Mutating a minibinder against Oribacterium RecX

A tyrosine at the end of a helix stood out in this site on the regulatory protein RecX, from an unclassified Oribacterium. The starting 68-residue minibinder both hydrogen-bonded to it and packed against it.

Target sequence: MKTLDDLLKDYPQEVSKYNMDPGKMTEHDKLLNRCKERCLYLLEQSAKTESRIREKLVKSGKYDEDIIDEAIDFLKKYDYINDLRFAQQLIKQYSGTKSLREIEQKLYQRGVEKRCIKAAISSFKENEELSGDMEMKAVKAAIRKKYKDTSCLSPDEKRKLYASLMRKGFSYRLVSKALSIDEDYD

Starting binder: SEPRARFGDPELNALYRELAEEFAGLSVPIFWAALRPRADQLRSQYSDAELVEFVLALRAEHERARSR

Backbone model:
């Protein structure tokens, strides 16, 4: 006897051998189904943002804009794409090694809308203990990329280090804490 | 043997009729892509056996619609 999991897992591959479109489908409906199928194939490879899926569909030259819009609406309706979830996962991936500003730039480059980026960052910051710990870890990693030992930095080297880290988006307070913790209070 | 078109829960029967119509124009891969998240949402409300029957009934109706 098949369980629900067995049934949902195995069926699509078996039926692809006998794939028949519904009898009275319009050409629009046929094309829409093919577009949706292409989207699902792309998403099996990796998680993608709405704009990245749209970009790939446009580049293919096979689909009108109304077809693409309808396919994307389907993906959102059934939660196959979710830019907020994508942003939250990327923040989780990089929060211990990159500043939040650097992560925002990555999200923008991946096509996440600015409002969605800010929502994801705000959600991350709601857990102040975790987000503070991750930001501290990221600034310490950035410091160690430049210097293995910060206890012997000249005043000029410290000023350059502060400027570099603040340009990356780390706050002055965070950088000062990281340098104080790494430098024993001798 | 259990009746194919009848489920013990009125809400499940109503949902079956709604989804059978909604899914009729979908290709087979898209039918499963739409059905999977709906079935997963129902796991908290219905037993595995009830959902297996529900999914099989929807599949049979979709196969019938595709053959017309």
């Amino acid at each position: 006897m098949k369980t629900l999991d067995d049934l949902l897992k195995d069926y699509p591959q078996e039926v692809s051998k006998y794939n028949m479109d519904p009898g009275k489908m319009t050409e629009h409906d046929k094309l829409l189904n093919r577009c949706k199928e292409r989207c699902l194939y792309l998403l099996e490879q990796s998680a993608k943002t709405e704009s990245r899926i749209r970009e790939k569909l446009v580049k293919s030259g096979k689909y009108d804009e109304d077809i693409i819009d309808e396919a994307i609406d389907f993906l959102k309706k059934y939660d196959y794409i979710n830019d907020l979830r994508f942003a939250q996962q990327l923040i989780k991936q990089y929060s211990g090694t990159k500043s939040l500003r650097e992560i925002e730039q990555k999200l923008y480059q991946r096509g996440v809308e600015k409002r969605c980026i800010k929502a994801a960052i705000s959600s991350f910051k709601e857990n102040e203990e975790l987000s503070g710990d991750m930001e501290m870890k990221a600034v310490k990693a950035a410091i160690r990329k430049k210097y293995k030992d910060t206890s012997c930095l000249s005043p000029d080297e410290k000023r350059k280090l502060y400027a570099s880290l603040m340009r990356k988006g780390f706050s002055y307070r965070l950088v000062s804490k990281a340098l104080s913790i790494d430098e024993d209070y001798d | 043997s259990e009746p194919r078109a009848r489920f013990g829960d009125p809400e499940l029967n109503a949902l079956y009729r709604e989804l059978a119509e909604e899914f009729a124009g979908l290709s087979v891969p898209i039918f499963w892509a739409a059905l999977r998240p709906r079935a997963d949402q129902l796991r908290s409300q219905y037993s595995d056996a009830e959902l297996v029957e529900f999914v099989l009934a929807l599949r049979a109706e979709h196969e019938r619609a595709r053959s017309r």

That target residue was Tyr78. The binder's second helix lay across it and the target's Phe74 and Tyr80, the preceding loop met the target's Asn33 and Glu37, and the second and third helices covered the target's Leu4, Leu7 and Leu8. All structures and effects on binding here were computed predictions, not measurements.

1. L51M/R66V changed the binder's Leu51, which rested on target Leu4, and Arg66, which lay against target Asp21 and Pro22. For predicted binding the pair was neutral, so the starting design remained the incumbent. Val66 kept the arginine's partners, while Met51 only grazed target Leu7. The pose shifted, and contacts gained elsewhere may have offset those lost.

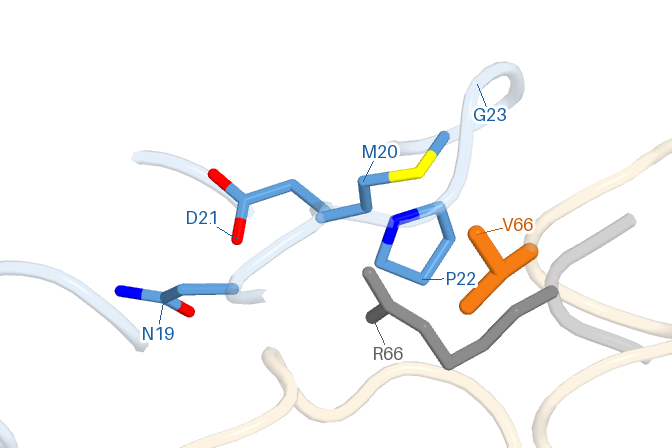
R66V beside target Asp21 and Pro22, with the old side chain gray, the new one orange and target residues blue. Dashes in these pictures mark polar contacts in a single prediction; the description keeps to bonds found in a majority of the models.

2. I30V/D48E shortened the binder's Ile30, which touched target Lys36, Glu37 and Phe74, and lengthened Asp48, which sat against target Thr3 and Leu4 and hydrogen-bonded to the latter's backbone. The computed effect was favorable, and this became the incumbent. Glu48 kept the same contacts, Val30 let go of target Glu37, and binder Ala33 reached target Leu40. The smaller valine may have let the second helix settle closer, though neither mutation was tested alone.

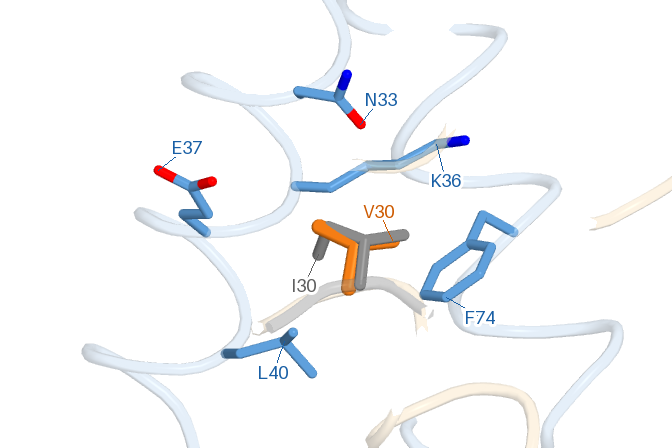
I30V among target Lys36, Glu37, Leu40 and Phe74.

3. A39R/E48D replaced the binder's Ala39, which brushed target Leu8, and restored the aspartate beside target Thr3 and Leu4. There was reason to expect much weaker binding. No reliable pose emerged. Since the starting design had accommodated Asp48, the likelier cause was a long, charged arginine beside the target's leucines.

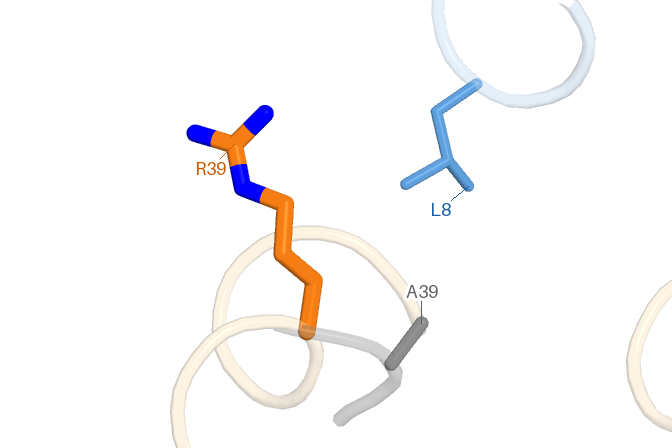
A39R near target Leu8, overlaid on the earlier pose.

4. R36I/V52W altered the binder's Arg36, in contact with target Leu8, and Val52, in contact with target Leu4. With these in place, predicted binding fell sharply. Ile36 still met Leu8, but Trp52 lay against target Lys2, Thr3 and Leu7 in a shifted pose, and binder Trp32 and Leu56 lost target Leu8 and Leu7 respectively. The bulky indole may have pushed the leucine patch out of register.

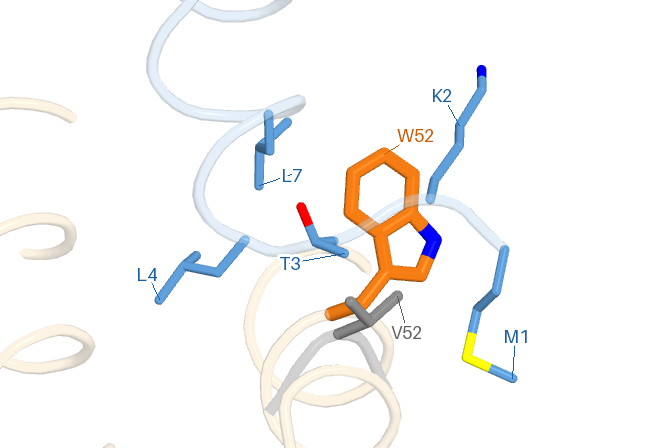
V52W with target Lys2, Thr3, Leu4 and Leu7.

5. L26K/E48W/L56I changed the binder's Leu26, which skimmed target Asn33 and Lys36, Glu48, on target Thr3 and Leu4, and Leu56, on target Leu7. By the model's reckoning, this was a far weaker binder than the incumbent. It could not be placed with confidence. An acid suits the exposed backbone amides where a target helix begins, so Trp48 was a plausible cause, as was losing the loop's leucine.

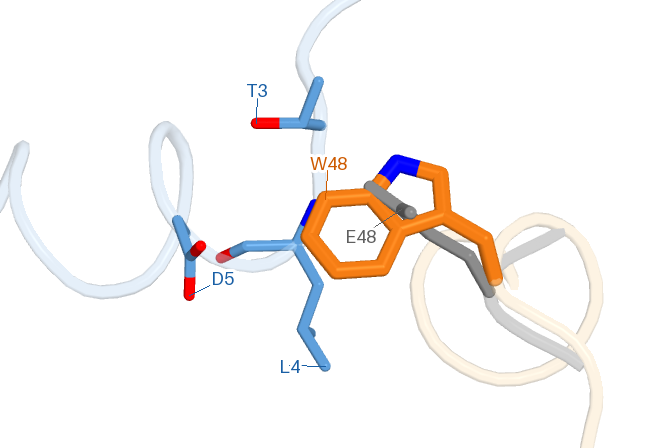
E48W near target Thr3, Leu4 and Asp5, overlaid on the earlier pose.

6. E22Q/S67A removed the charge from the binder's Glu22, which formed a salt bridge with target Lys77 and a hydrogen bond with Tyr78. Binder Ser67 had no lasting target contact. The modelled hold on the target became much looser, with no dependable pose. Glutamine can hydrogen-bond but cannot form a salt bridge, which suggested that the charge mattered.

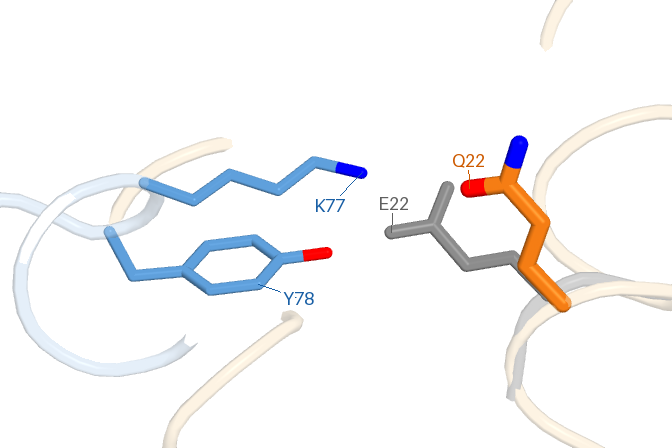
E22Q near target Lys77 and Tyr78, overlaid on the earlier pose.

7. E22T/E48R replaced two binder glutamates, one facing target Lys77 and Tyr78, the other target Thr3 and Leu4. For predicted binding, this was severely detrimental. The complex was too uncertain for its contacts to be read. Threonine lacks glutamate's reach and charge, and arginine is a poor match for a helix's partly positive amino end, so either could have hurt.

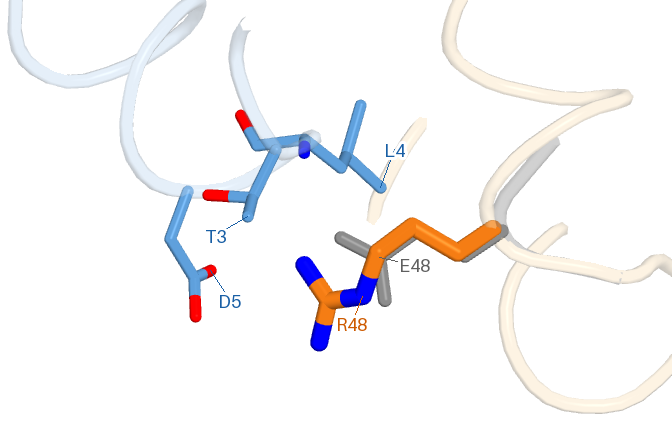
E48R near target Thr3, Leu4 and Asp5, overlaid on the earlier pose.

8. S27D/A33K/R66I changed the binder's Ser27, hydrogen-bonded to target Asn33 and Glu37, Ala33, tucked against target Leu40 and Tyr80, and Arg66, which by then met target Asn19, Met20 and Pro22. The computed effect was strongly unfavorable, and no trustworthy pose was found. Asp27 would have faced another acid and Lys33 would have crowded a snug hydrophobic spot, but their effects could not be separated.

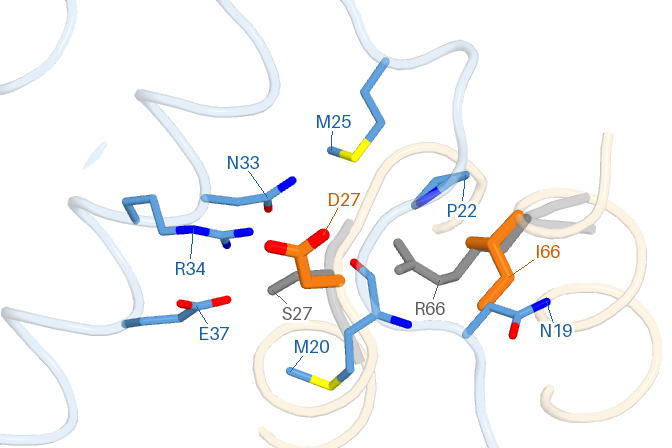
R66I and S27D with target Met20, Pro22, Asn33 and Glu37, overlaid on the earlier pose.

9. E21A/Q41R altered the binder's Glu21 and Gln41, neither of which consistently touched the target. There was reason to expect stronger binding, and both mutations were carried forward. Ala21 remained out of contact, Arg41 just reached target Lys77 and Asp79, and binder Phe23 came against target Tyr78. These modest changes did not clearly explain the gain.

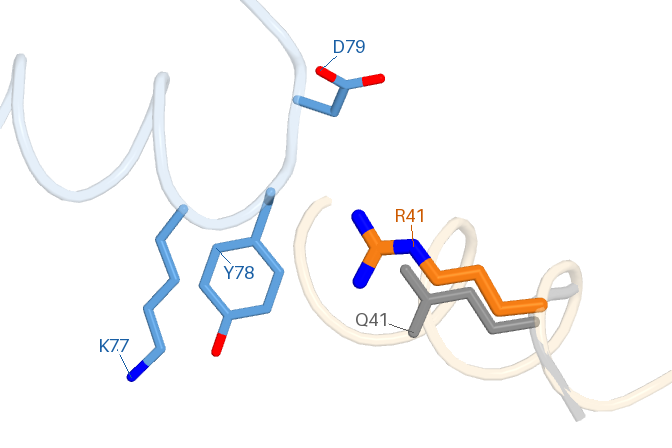
Q41R beside target Lys77, Tyr78 and Asp79.

10. G25V/L26G rewrote the binder's loop, where Gly25 made a backbone hydrogen bond to target Asn33 and Leu26 lightly touched target Pro22, Asn33, Lys36 and Phe74. With the pair in place, predicted binding fell steeply, leaving no credible pose. The loop may have needed both glycine's backbone freedom and leucine's bulk in their original places.

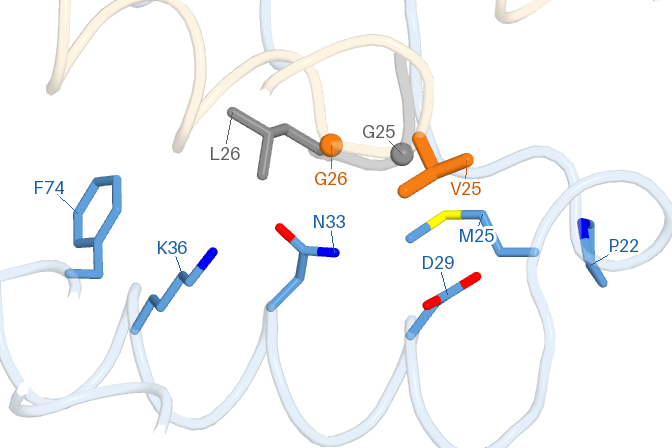
G25V/L26G with target Pro22, Asn33, Lys36 and Phe74.

11. P37H/R59I exchanged the binder's Pro37, which lay on target Tyr78, and Arg59, at the edge of target Leu7. The model rated the variant a far weaker binder than the incumbent and gave it no firm placement. Proline fits compactly against aromatic rings, so a larger, polar histidine may have spoiled that fit, although this step did not isolate it.

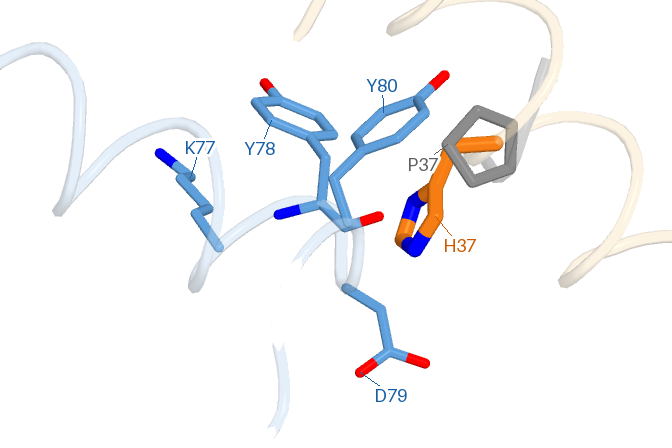
P37H near target Tyr78 and Tyr80, overlaid on the earlier pose.

12. E22A/R66Q changed the binder's Glu22, partner of target Lys77 and Tyr78, and Arg66, then against target Pro22 and backbone-bonded to Gly23. The predicted hold was much looser. Ala22 touched Tyr78 without the salt bridge or hydrogen bond, Gln66 scarcely reached Pro22, and binder Ser27 lost its bond to target Glu37. As in steps 6 and 7, the missing carboxylate was a likely contributor.

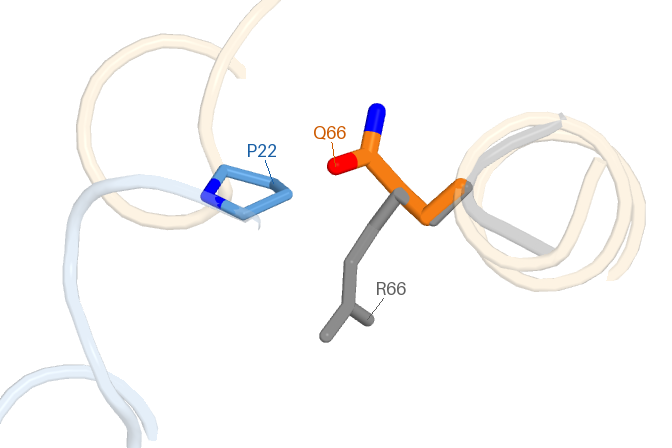
R66Q beside target Pro22, with the old binder overlaid on the new pose.

13. R38A/E53P/L56E replaced the binder's Arg38, which touched target Tyr78 close to the positive Lys77, Glu53, which had no regular partner, and Leu56, on target Leu7. For predicted binding the set was beneficial, and it became the incumbent. Ala38 only brushed Tyr78, Pro53 stayed off the interface, and Glu56 still met Leu7. Binder Ser27, Leu35 and Val52 gained target Asp21, Leu8 and Leu7 respectively, while binder Phe23 eased off Tyr78. Relief of charge repulsion was a reasonable explanation, but the credit belonged to the trio.

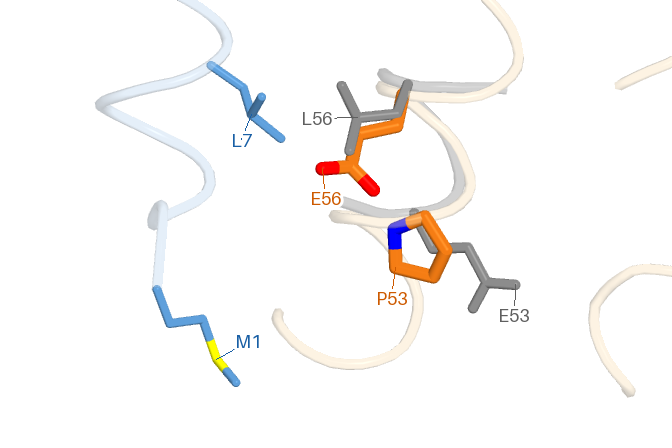
L56E and E53P with target Met1 and Leu7.

14. E48D/R59I altered the binder's Glu48, on target Thr3 and Leu4, and Arg59, now hydrogen-bonded to the backbone of target Leu7. The computed effect was neutral, and the incumbent stayed. Asp48 kept the bond to Leu4's backbone, and Ile59 traded a hydrogen bond for packing against Leu7. This tolerance pointed toward A39R and P37H as the trouble in steps 3 and 11, albeit in different backgrounds.

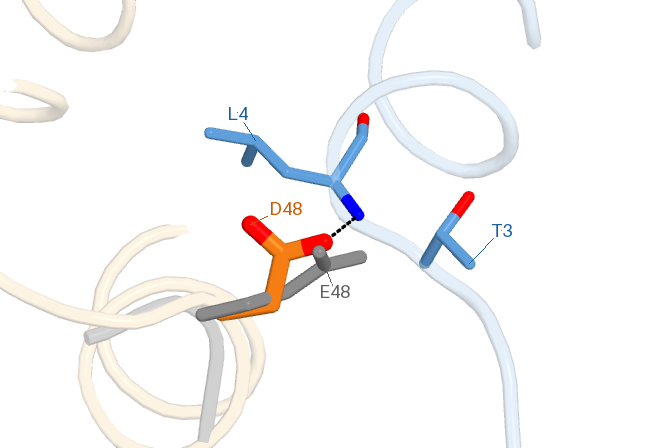
E48D beside target Thr3 and Leu4.

15. F23K/V55Y/A65L changed the binder's Phe23, in glancing contact with target Tyr78, Val55, against target Leu4 and Leu7, and Ala65, backbone-bonded to target Gly23. There was reason to expect far weaker binding, and the pose was unresolved. Tyrosine may have been too large for the leucine patch, or losing the phenylalanine may have unsettled the binder's own core.

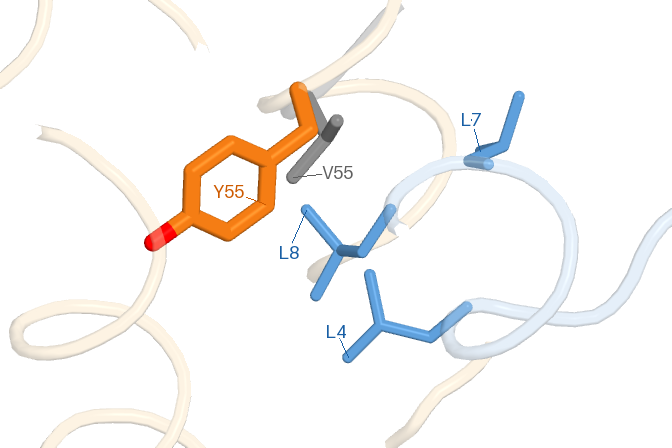
V55Y near target Leu4, Leu7 and Leu8, overlaid on the earlier pose.

16. S27I/A34K enlarged the binder's Ser27, which met target Asp21, Asn33 and Glu37, and Ala34, nestled against target Phe74 and Tyr78. With both in place, predicted binding dropped heavily, and no convincing complex emerged. Isoleucine has no hydroxyl to offer Glu37, and lysine probably lacked room between the rings.

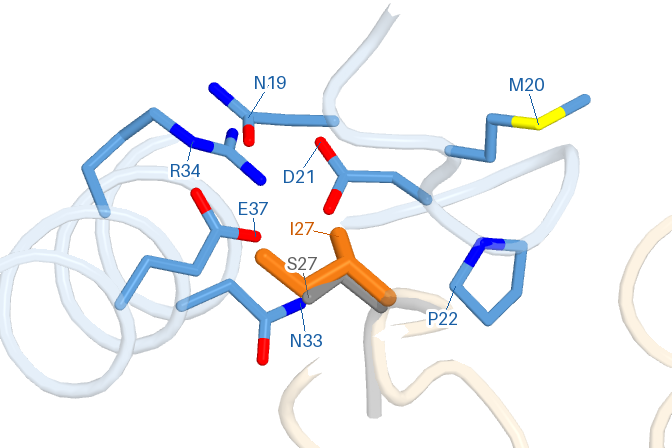
S27I near target Asp21, Asn33 and Glu37, overlaid on the earlier pose.

17. E22W/W32L replaced the binder's Glu22, still paired with target Lys77 and Tyr78, and Trp32, which covered target Leu8 and Tyr11. By the model's reckoning, the variant bound far more weakly than the incumbent. Its placement was uncertain, but the salt bridge was no longer possible, and leucine presumably could not span the surface that the indole had.

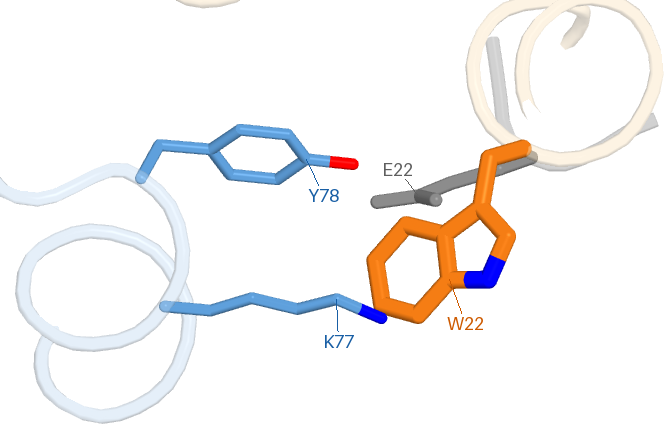
E22W with target Lys77 and Tyr78.

18. A39Y/L51W put aromatics in place of the binder's Ala39, on target Leu8, and Leu51, on target Leu4. The modelled hold became far looser. The pose moved, with Tyr39 against target Thr3 and Leu4, bonded to the latter's backbone, and Trp51 against target Lys2 and Leu7. Despite further new contacts, binder Ser27, Val28 and Trp32 lost target Asp21, Val15 and Tyr11 respectively. The added bulk seemed to have displaced a better fit.

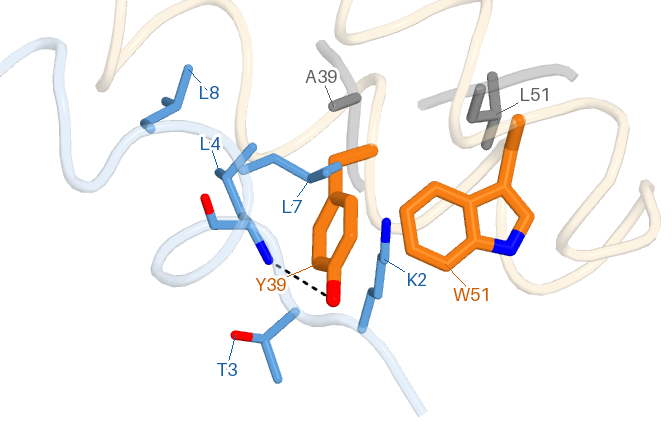
A39Y/L51W with target Lys2, Thr3, Leu4, Leu7 and Leu8.

The best design overall came from step 13 and carried E21A/I30V/R38A/Q41R/D48E/E53P/L56E. It was predicted to bind far better than the start, with a confidently modelled interface.

Final binder: SEPRARFGDPELNALYRELAAEFAGLSVPVFWAALRPAADRLRSQYSEAELVPFVEALRAEHERARSR

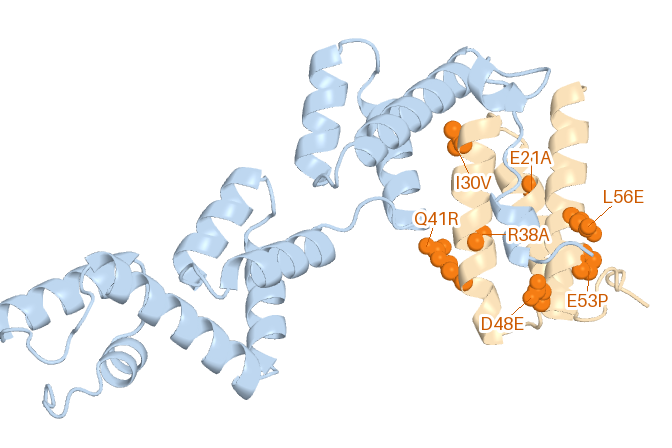
The final complex, with the target pale blue, the binder pale orange and side chains that differ from the start as orange spheres.

Around the target's Phe74, Tyr78 and Tyr80, the predictions favored compact binder residues: Val30, Ala33, Ala34 and Pro37. Beside them, they favored binder Glu22 to engage target Lys77 and Tyr78, and every variant lacking it fared far worse. The best design also had no positive charge at binder position 38, although its Arg41 could hydrogen-bond to the backbone of target Lys77. In the binder's loop, the preferred arrangement was Gly25, Leu26 and Ser27, offering backbone to target Asn33 and a small hydroxyl to target Glu37.

Over the target's Leu4, Leu7 and Leu8, the predictions favored small or medium aliphatic side chains, supplied by binder Leu35, Ala39, Leu51, Val52 and Val55, with Trp32 extending to target Tyr11. At the rim, binder Arg43 paired with target Asp5, and either acid at binder position 48 suited the backbone of target Leu4.

The changes to avoid, on these predictions, were aromatics at binder positions 39, 51, 52 and 55, long basic residues in place of the alanines at 33, 34 and 39, and disruption of the loop or Glu22. Because every step combined mutations, these single-position preferences remained inferences, but together they favored a close fit and well-placed charges over added bulk.